Scientist: The target is the transcription termination/antitermination protein NusG from Clostridiaceae.

Target sequence: MSWYAIFVKTGEEDVVGQYIHYHFHQSEYNLIIPKKKMNERREGKLYSVVKTLFPGYVFINIEMSVNMYYIINQIPKVYKILNNSCEFYSKINNAEIEPILRLIPENNIIDYSKVFMENSKIHVESGPLKGFEGLIKKIDKRKSRAKIALNFMGSEKLVELGIELITLADEKNKYK

Starting binder: QFITPEDILYYFENGNYYEALKLAIKKFYGDKVKDLDSFDDLEEETFEFAKSQLKDFIRAERQ

Structure prediction before any mutation:
């Protein structure tokens, strides 16, 4: 079985997932629509919300066949299964999908990470980004977000994850 | 506010990436993006991610 990326209309990921569930037996596939927690401010109040990690994309682990391809491709709101030149559908490289799969917890919702700065370096104390510091492009202190780079099908995806920014003083105080 | 795939492809193929991206964002996000006159009204994450969505959309339409 291999992983594939299905490009869909943004906001319709779960509906496409339901259609796939209707057409395939649960033993034939695994499907993920990764999500993330973030803070958003509305009318002066701060809310923790759940958002899709890759808007417009659904990942499926399946033994792909031409028949399965045509079924998926006819689902309303599906644009295409991502593919290399001269192919109808192409598996995602393991080197690309494995970091994504390791980042995602069992409940498919990436929680906040605790992050601090030391000597102009970004350090992750705890949370999903622990061990993934090399993927972090920048920290937005005002919005409490980390911008990270992930890739699939040779396309860089820049996404933001929720963080709790802590100070070096906070880190030192935990040892008192 | 009907936006066809051919409209987006036309601007992209002629190097007008600004207009191609603006149309793509309106198409992909629909009612979630009102009166997009410039990218200044978008969250940075949406703007940056939409560039990759546009590239994948163009690839799909060319095939």
């Amino acid at each position: 079985m291999s992983w594939y990326a299905i490009f869909v209309k943004t906001g319709e990921e779960d509906v496409v997932g339901q259609y796939i569930h209707y057409h395939f037996h649960q033993s034939e596939y695994n499907l993920i629509i990764p999500k993330k927690k973030m803070n958003e401010r509305r009318e002066g109040k701060l809310y923790s919300v759940v958002k899709t990690l890759f808007p417009g994309y659904v990942f499926i682990n399946i033994e792909m066949s031409v028949n399965m391809y045509y079924i998926i491709n006819q689902i309303p709101k599906v644009y295409k299964i991502l593919n290399n030149s001269c192919e109808f559908y192409s598996k995602i490289n393991n080197a690309e999908i494995e970091p994504i799969l390791r980042l995602i917890p069992e409940n498919n919702i990436i929680d906040y990470s605790k992050v601090f700065m030391e000597n102009s370096k970004i350090h992750v104390e705890s949370g999903p980004l622990k061990g993934f510091e090399g993927l972090i492009k920048k920290i937005d202190k005002r919005k409490s977000r980390a911008k990270i780079a992930l890739n699939f099908m040779g396309s860089e995806k820049l996404v933001e994850l929720g963080i709790e920014l802590i100070t070096l003083a906070d880190e030192k105080n935990k040892y008192k | 506010q009907f936006i066809t795939p051919e409209d987006i492809l036309y601007y992209f193929e002629n190097g007008n990436y600004y207009e191609a991206l603006k149309l793509a964002i309106k198409k992909f996000y629909g009612d979630k993006v009102k009166d997009l006159d410039s990218f200044d009204d978008l969250e940075e994450e949406t703007f940056e991610f939409a560039k990759s969505q546009l590239k994948d959309f163009i690839r799909a339409e060319r095939q």

Colleague: All structures and outcomes here come from computation, and none from experiment.

Scientist: Phe28Gln + Lys32Leu: keep or toss, binding-wise?

Colleague: Toss; predicted binding worsens. The binder's Phe28 rests against the target's Phe7. Gln28 keeps that contact and adds hydrogen bonds to the target's Thr10, Tyr79 and Val8 backbone, while Leu32 gives up a marginal touch on Gly11. The new bonds may not repay the loss of an aromatic ring, though either substitution could be responsible.

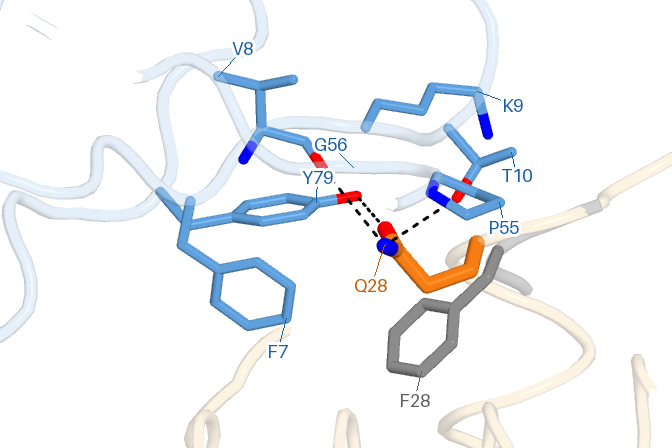
Phe28Gln near the target's Phe7, Val8, Thr10 and Tyr79, with the old side chain gray, the new one orange and target residues blue. Each close-up shows one of several predicted models, with close polar atoms joined by dashes; a bond that most other predictions lack is treated as absent in the text.

Scientist: Does Lys32Glu + Ser52Gly + Ala60Leu weaken or strengthen the grip on the target?

Colleague: Strengthens it, by prediction, so this design becomes the reference. Ala60 meets only the target's Lys80, whereas Leu60 also reaches Tyr79 and Leu82, and the binder's Glu61 gains a hydrogen bond to Tyr79. Gly52 loses serine's hydrogen bond to the target's Lys157, and Glu32 makes no lasting contact. Fuller hydrophobic packing by leucine is the likeliest benefit, but it isn't isolated.

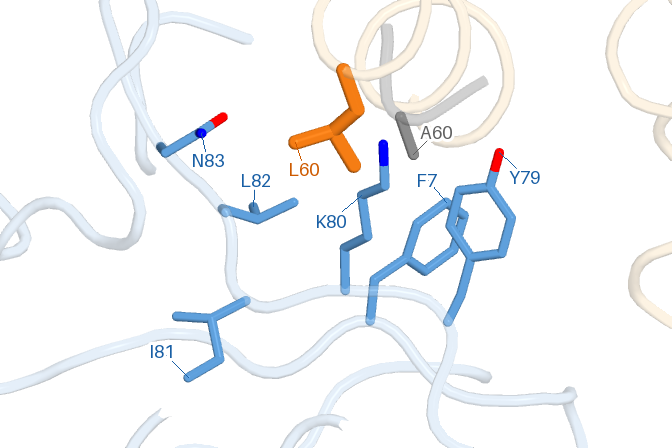
Ala60Leu beside the target's Phe7, Tyr79, Lys80 and Leu82.

Scientist: Does Phe57Trp + Arg59Leu weaken the interaction?

Colleague: Yes, the predicted interaction is far weaker, and no reliable pose emerges. In the reference, Phe57 lies against the target's Tyr79, and Arg59 hydrogen-bonds to its Met153 backbone. Tryptophan may be too bulky, and leucine's side chain cannot make that bond, but I can't separate the effects.

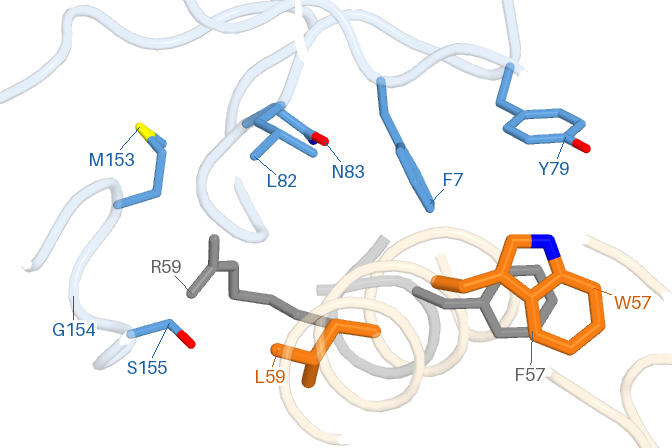
Phe57Trp + Arg59Leu with the target's Phe7, Tyr79 and Met153.

Scientist: Is the Glu32Gln + Leu60Ala + Arg62Gln design going to bind worse?

Colleague: Yes, it is expected to bind worse. Ala60 retains the target's Lys80 but loses Tyr79 and Leu82, and the binder's Phe57 and Glu61 also let go of Tyr79. Gln32 adds a hydrogen bond to the target's Thr10 backbone, and position 62 stays uninvolved. This supports a large hydrophobic side chain at 60.

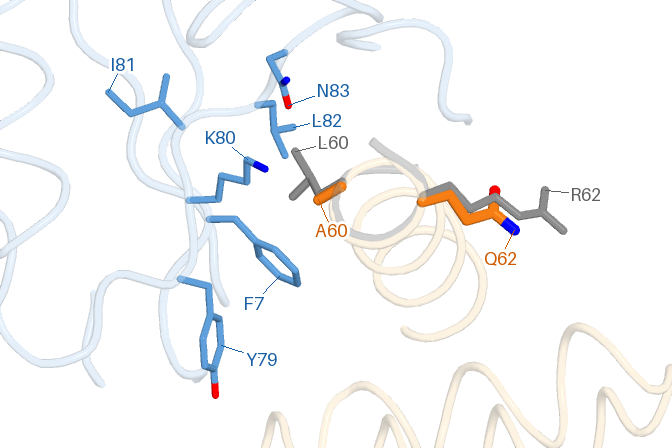
Leu60Ala + Arg62Gln with the target's Tyr79, Lys80 and Leu82.

Scientist: Tell me plainly whether Lys22Leu + Asp37Glu helps or harms binding.

Colleague: It helps in the prediction, and both substitutions enter the reference. Position 22 is in the binder's second helix and 37 is in a loop. Neither holds onto the target before or after, so the contacts don't explain the gain.

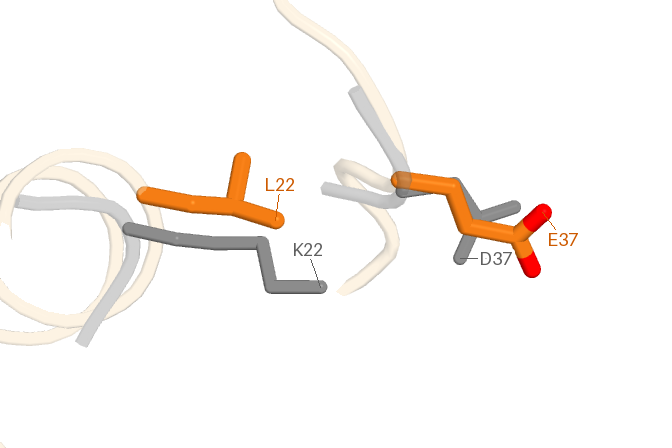
Lys22Leu + Asp37Glu, with no target residue near enough to draw.

Scientist: Is binding worse or better with Phe49Trp + Glu61Tyr?

Colleague: Much worse, as modelled. Phe49, in the third helix, nestles among the target's Phe54, Pro55, Tyr57, Lys157 and Val159. Trp49 keeps them all and hydrogen-bonds to the Pro55 backbone. Tyr61 bonds to the target's Tyr79 backbone and leans on Lys80. However, the binder's Glu48 loses the target's Leu158, and its Asp56 loses Leu82 and Ser155. Perhaps the added bulk shifts the helix.

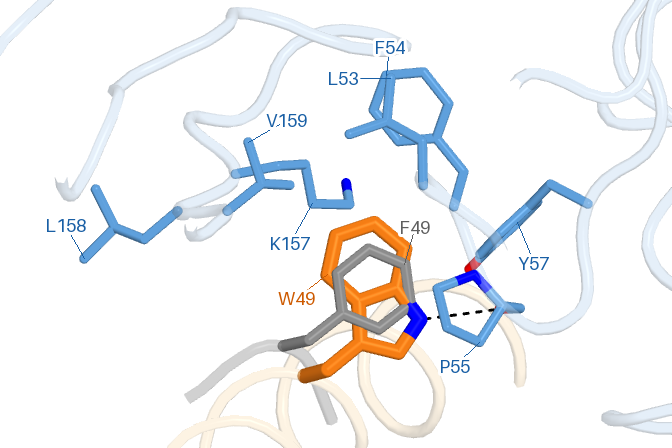
Phe49Trp among the target's Phe54, Pro55, Tyr57, Lys157 and Val159.

Scientist: Glu45Lys + Glu48Gly + Glu61Gln: keep or toss?

Colleague: Toss; predicted binding worsens sharply, with no trustworthy pose. In the reference, Glu45 forms salt bridges with the target's Lys36 and Lys51 and hydrogen-bonds to its Glu160 backbone. A lysine there would probably be repelled. Glycine also removes the side chain that covers the target's Leu158, and Gln61 alters a partner of Tyr79, so the cause may be shared.

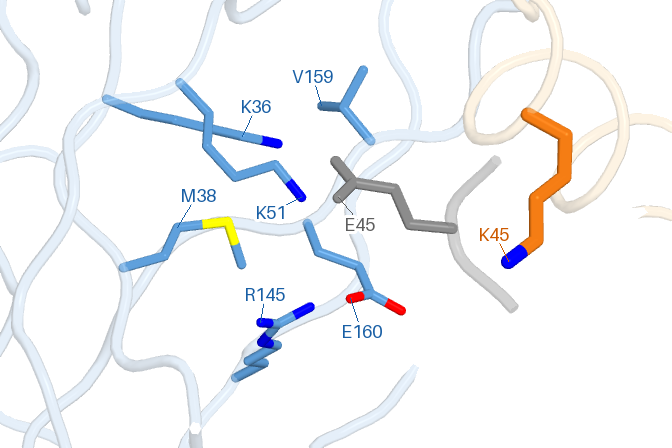
Glu45Lys laid onto the earlier design's pose, near the target's Lys36, Lys51, Arg145 and Glu160.

Scientist: Would Glu45Thr + Arg59Thr loosen or tighten the grip?

Colleague: Loosen it greatly, the prediction says, again without a dependable pose. Threonine is short and neutral, so it can't replace Glu45's salt bridges and is unlikely to match Arg59's reach to the target's Met153. Simply avoiding a positive charge at 45 may not be enough.

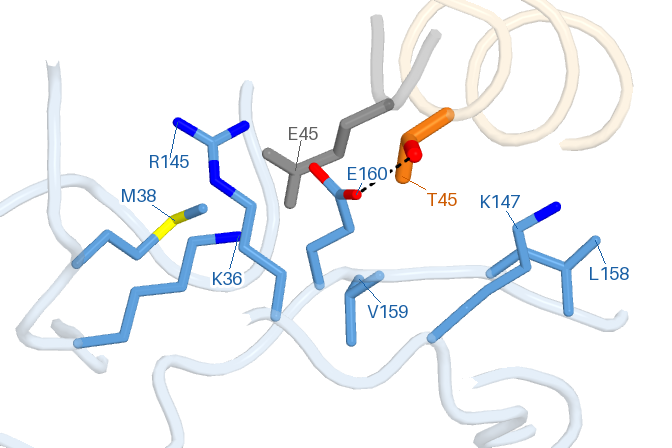
Glu45Thr near the target's Lys36, Arg145, Lys147 and Glu160.

Scientist: Does Phe2Ile + Phe47Leu weaken the interaction?

Colleague: No, the computed interaction is essentially unaffected, and the reference stays. Neither position engages the target with either side chain, which may be why smaller hydrophobic residues are tolerated.

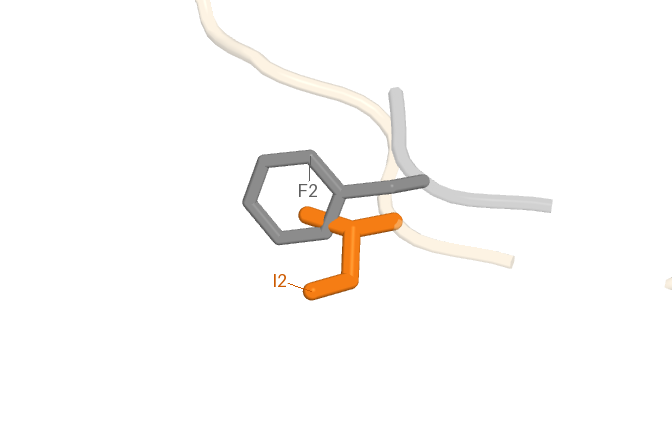
Phe2Ile, with no target residue within drawing range.

Scientist: Will the Glu43Asp + Gln63Asn design bind worse?

Colleague: No, about equally in the prediction, so it isn't adopted. The shorter Asp43 loses a salt bridge to the target's Lys51 but also escapes the like charge of Glu40, and those may cancel. At the binder's tip, Asn63 keeps a hydrogen bond to the target's Asn83, gaining its backbone while losing Ser85.

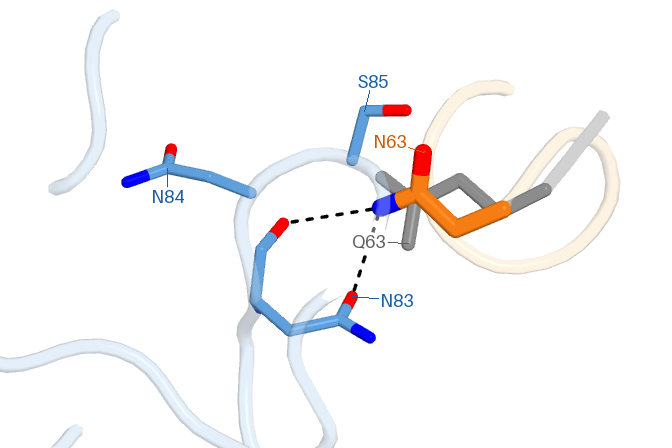
Gln63Asn beside the target's Asn83, Asn84 and Ser85.

Scientist: Plainly, does Ala24Phe + Lys27Leu help or harm?

Colleague: It is predicted to help, and this is the new reference. Neither of these second-helix positions had a steady contact. Now Phe24 packs against the target's Phe7, the Leu27 backbone hydrogen-bonds to its Lys9, and the binder's Phe28 reaches Tyr79. The added ring plausibly extends an aromatic cluster, though Leu27 may contribute too.

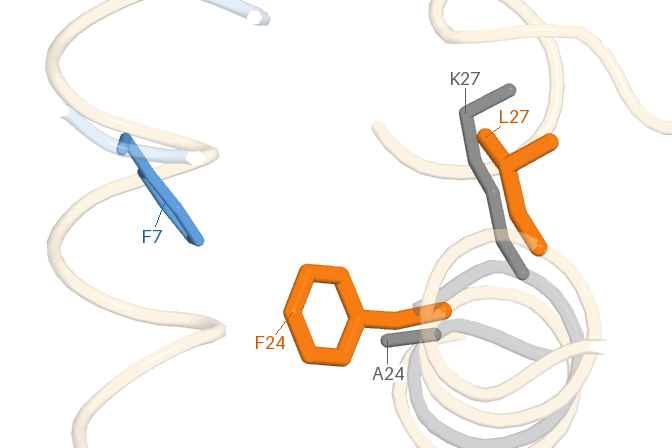
Ala24Phe + Lys27Leu with the target's Phe7.

Scientist: Is binding worse or better with Phe57Trp + Glu61Asp?

Colleague: Far worse, by prediction. Phe57 contacts the target's Phe7 and Tyr79, but Trp57 keeps only Phe7. The shorter Asp61 loses both its hydrogen bond and its packing with Tyr79. Both designs containing Trp57 fare badly, which casts suspicion on it without isolating it.

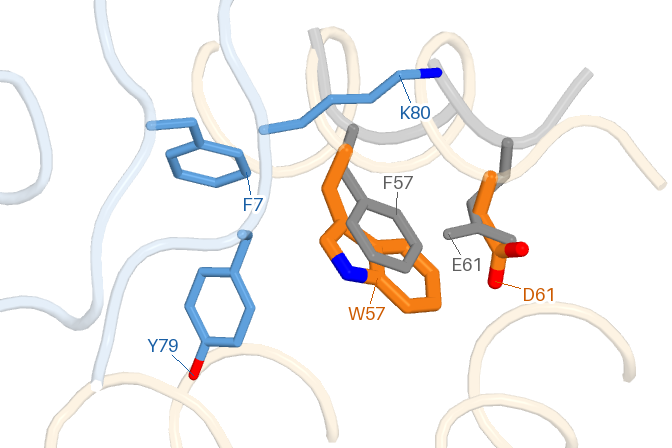
Phe57Trp + Glu61Asp near the target's Phe7, Tyr79 and Lys80.

Scientist: Phe28Leu + Gln63Asn: keep or toss?

Colleague: Toss; modelled binding worsens. Leu28 keeps the target's Phe7 and a backbone hydrogen bond with Thr10, but no longer reaches Tyr79. Asn63 still bonds to the target's Asn83 while losing Ser85. Since Asn63 appeared in a neutral design earlier, the missing ring at 28 is the likelier cause.

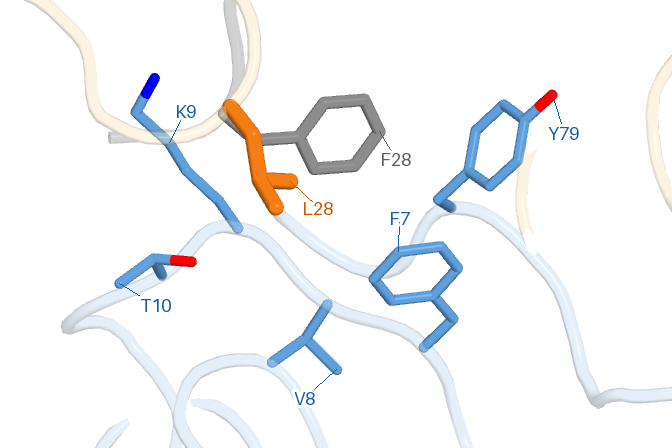
Phe28Leu beside the target's Phe7, Thr10 and Tyr79.

Scientist: Does Glu45His + Gln53Leu weaken or strengthen the grip?

Colleague: Weakens it greatly, as computed. His45 hydrogen-bonds to the target's Arg145 and Glu160, but the salt bridges to Lys36, Lys51 and Arg145 vanish. Leu53 packs on the target's Phe7 and Tyr57, giving up glutamine's hydrogen bonds to Thr10 and the Pro55 backbone. Both losses probably matter.

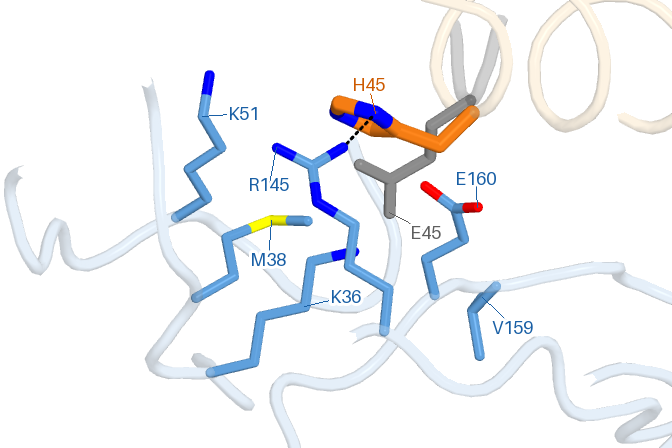
Glu45His among the target's Lys36, Lys51, Arg145 and Glu160.

Scientist: Does Glu43Arg + Glu45Gly + Glu61Tyr weaken the interaction?

Colleague: Yes, the predicted weakening is large. Arg43 loses the salt bridge to the target's Lys51, Gly45 merely brushes Glu160, and Tyr61 only grazes Tyr79 and Lys80. The binder's Glu44 also parts from the target's Lys147. That basic patch is left without its acidic partners, a likely cost.

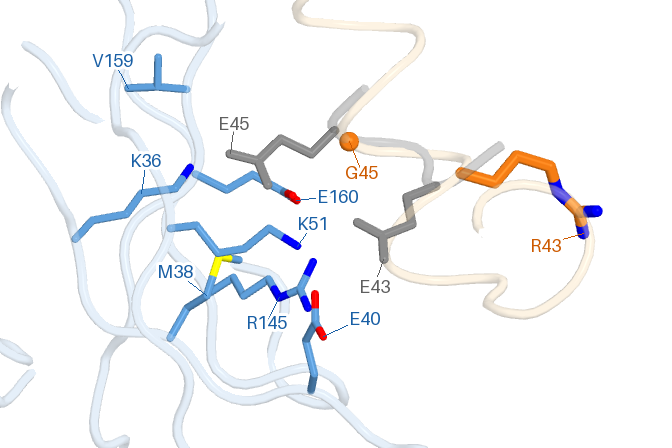
Glu43Arg + Glu45Gly near the target's Lys36, Glu40, Lys51 and Arg145.

Scientist: Is the Phe28Trp + Phe49Tyr + Gln63Ser design going to bind worse?

Colleague: No, predicted binding is about equal, and the reference stands. Trp28 keeps the target's Phe7 and Tyr79 and adds Val8 and Lys9. Tyr49 preserves phenylalanine's packing and hydrogen-bonds to the target's Pro55 backbone. Ser63 hardly reaches Asn83, and the binder's salt bridges to Lys51 go. These aromatic swaps look tolerable, although gains and losses may offset each other.

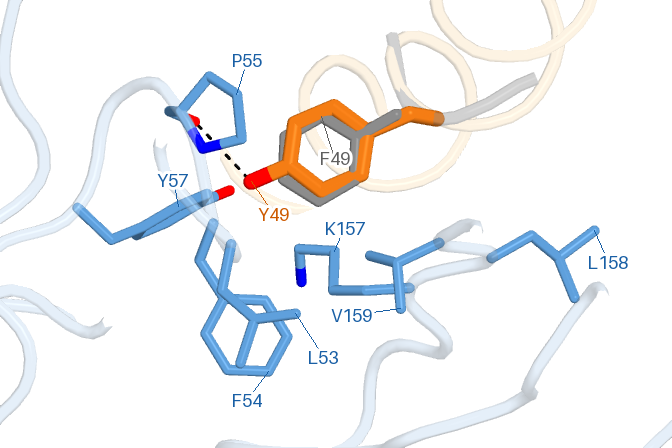
Phe49Tyr among the target's Phe54, Pro55, Tyr57, Lys157 and Val159.

Scientist: Which design is best overall?

Colleague: The one carrying Lys22Leu + Ala24Phe + Lys27Leu + Lys32Glu + Asp37Glu + Ser52Gly + Ala60Leu. It is predicted to bind far better than the start, with a confidently modelled interface.

Final binder: QFITPEDILYYFENGNYYEALLLFIKLFYGDEVKDLESFDDLEEETFEFAKGQLKDFIRLERQ

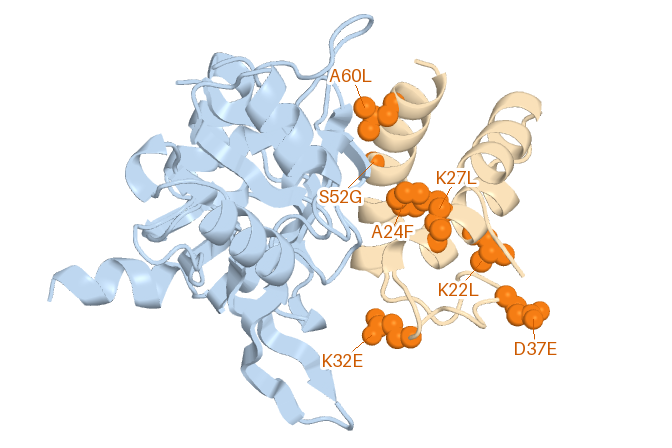
The whole final complex, with the target pale blue, the binder pale orange and side chains that differ from the start as orange spheres.

Scientist: What does this target want from a binder?

Colleague: The predictions favor hydrophobic cover over the target's Phe7, Tyr79 and Leu82, supplied by the binder's Phe24, an aromatic ring at 28, Phe57 and Leu60. They favor phenylalanine, or possibly tyrosine, at 49, against the target's Phe54, Pro55, Tyr57 and Val159.

They also favor acidic side chains facing the target's Lys36, Lys51, Arg145 and Lys147, above all the binder's Glu45, backed by Glu44. The best design retains polar links too, from binder to target: Gln53 to Thr10 and Pro55, Asp56 to Tyr57 and Lys157, Arg59 to Met153, and Glu61 to Tyr79.

They argue against replacing Glu45 or Glu61, putting tryptophan at 49 or 57, dropping the ring at 28, or shrinking Leu60. These substitutions all came in combinations, so each warning is an inference. Extra hydrogen bonds alone don't guarantee better predicted binding, particularly when packing or charge pairing is lost along the way.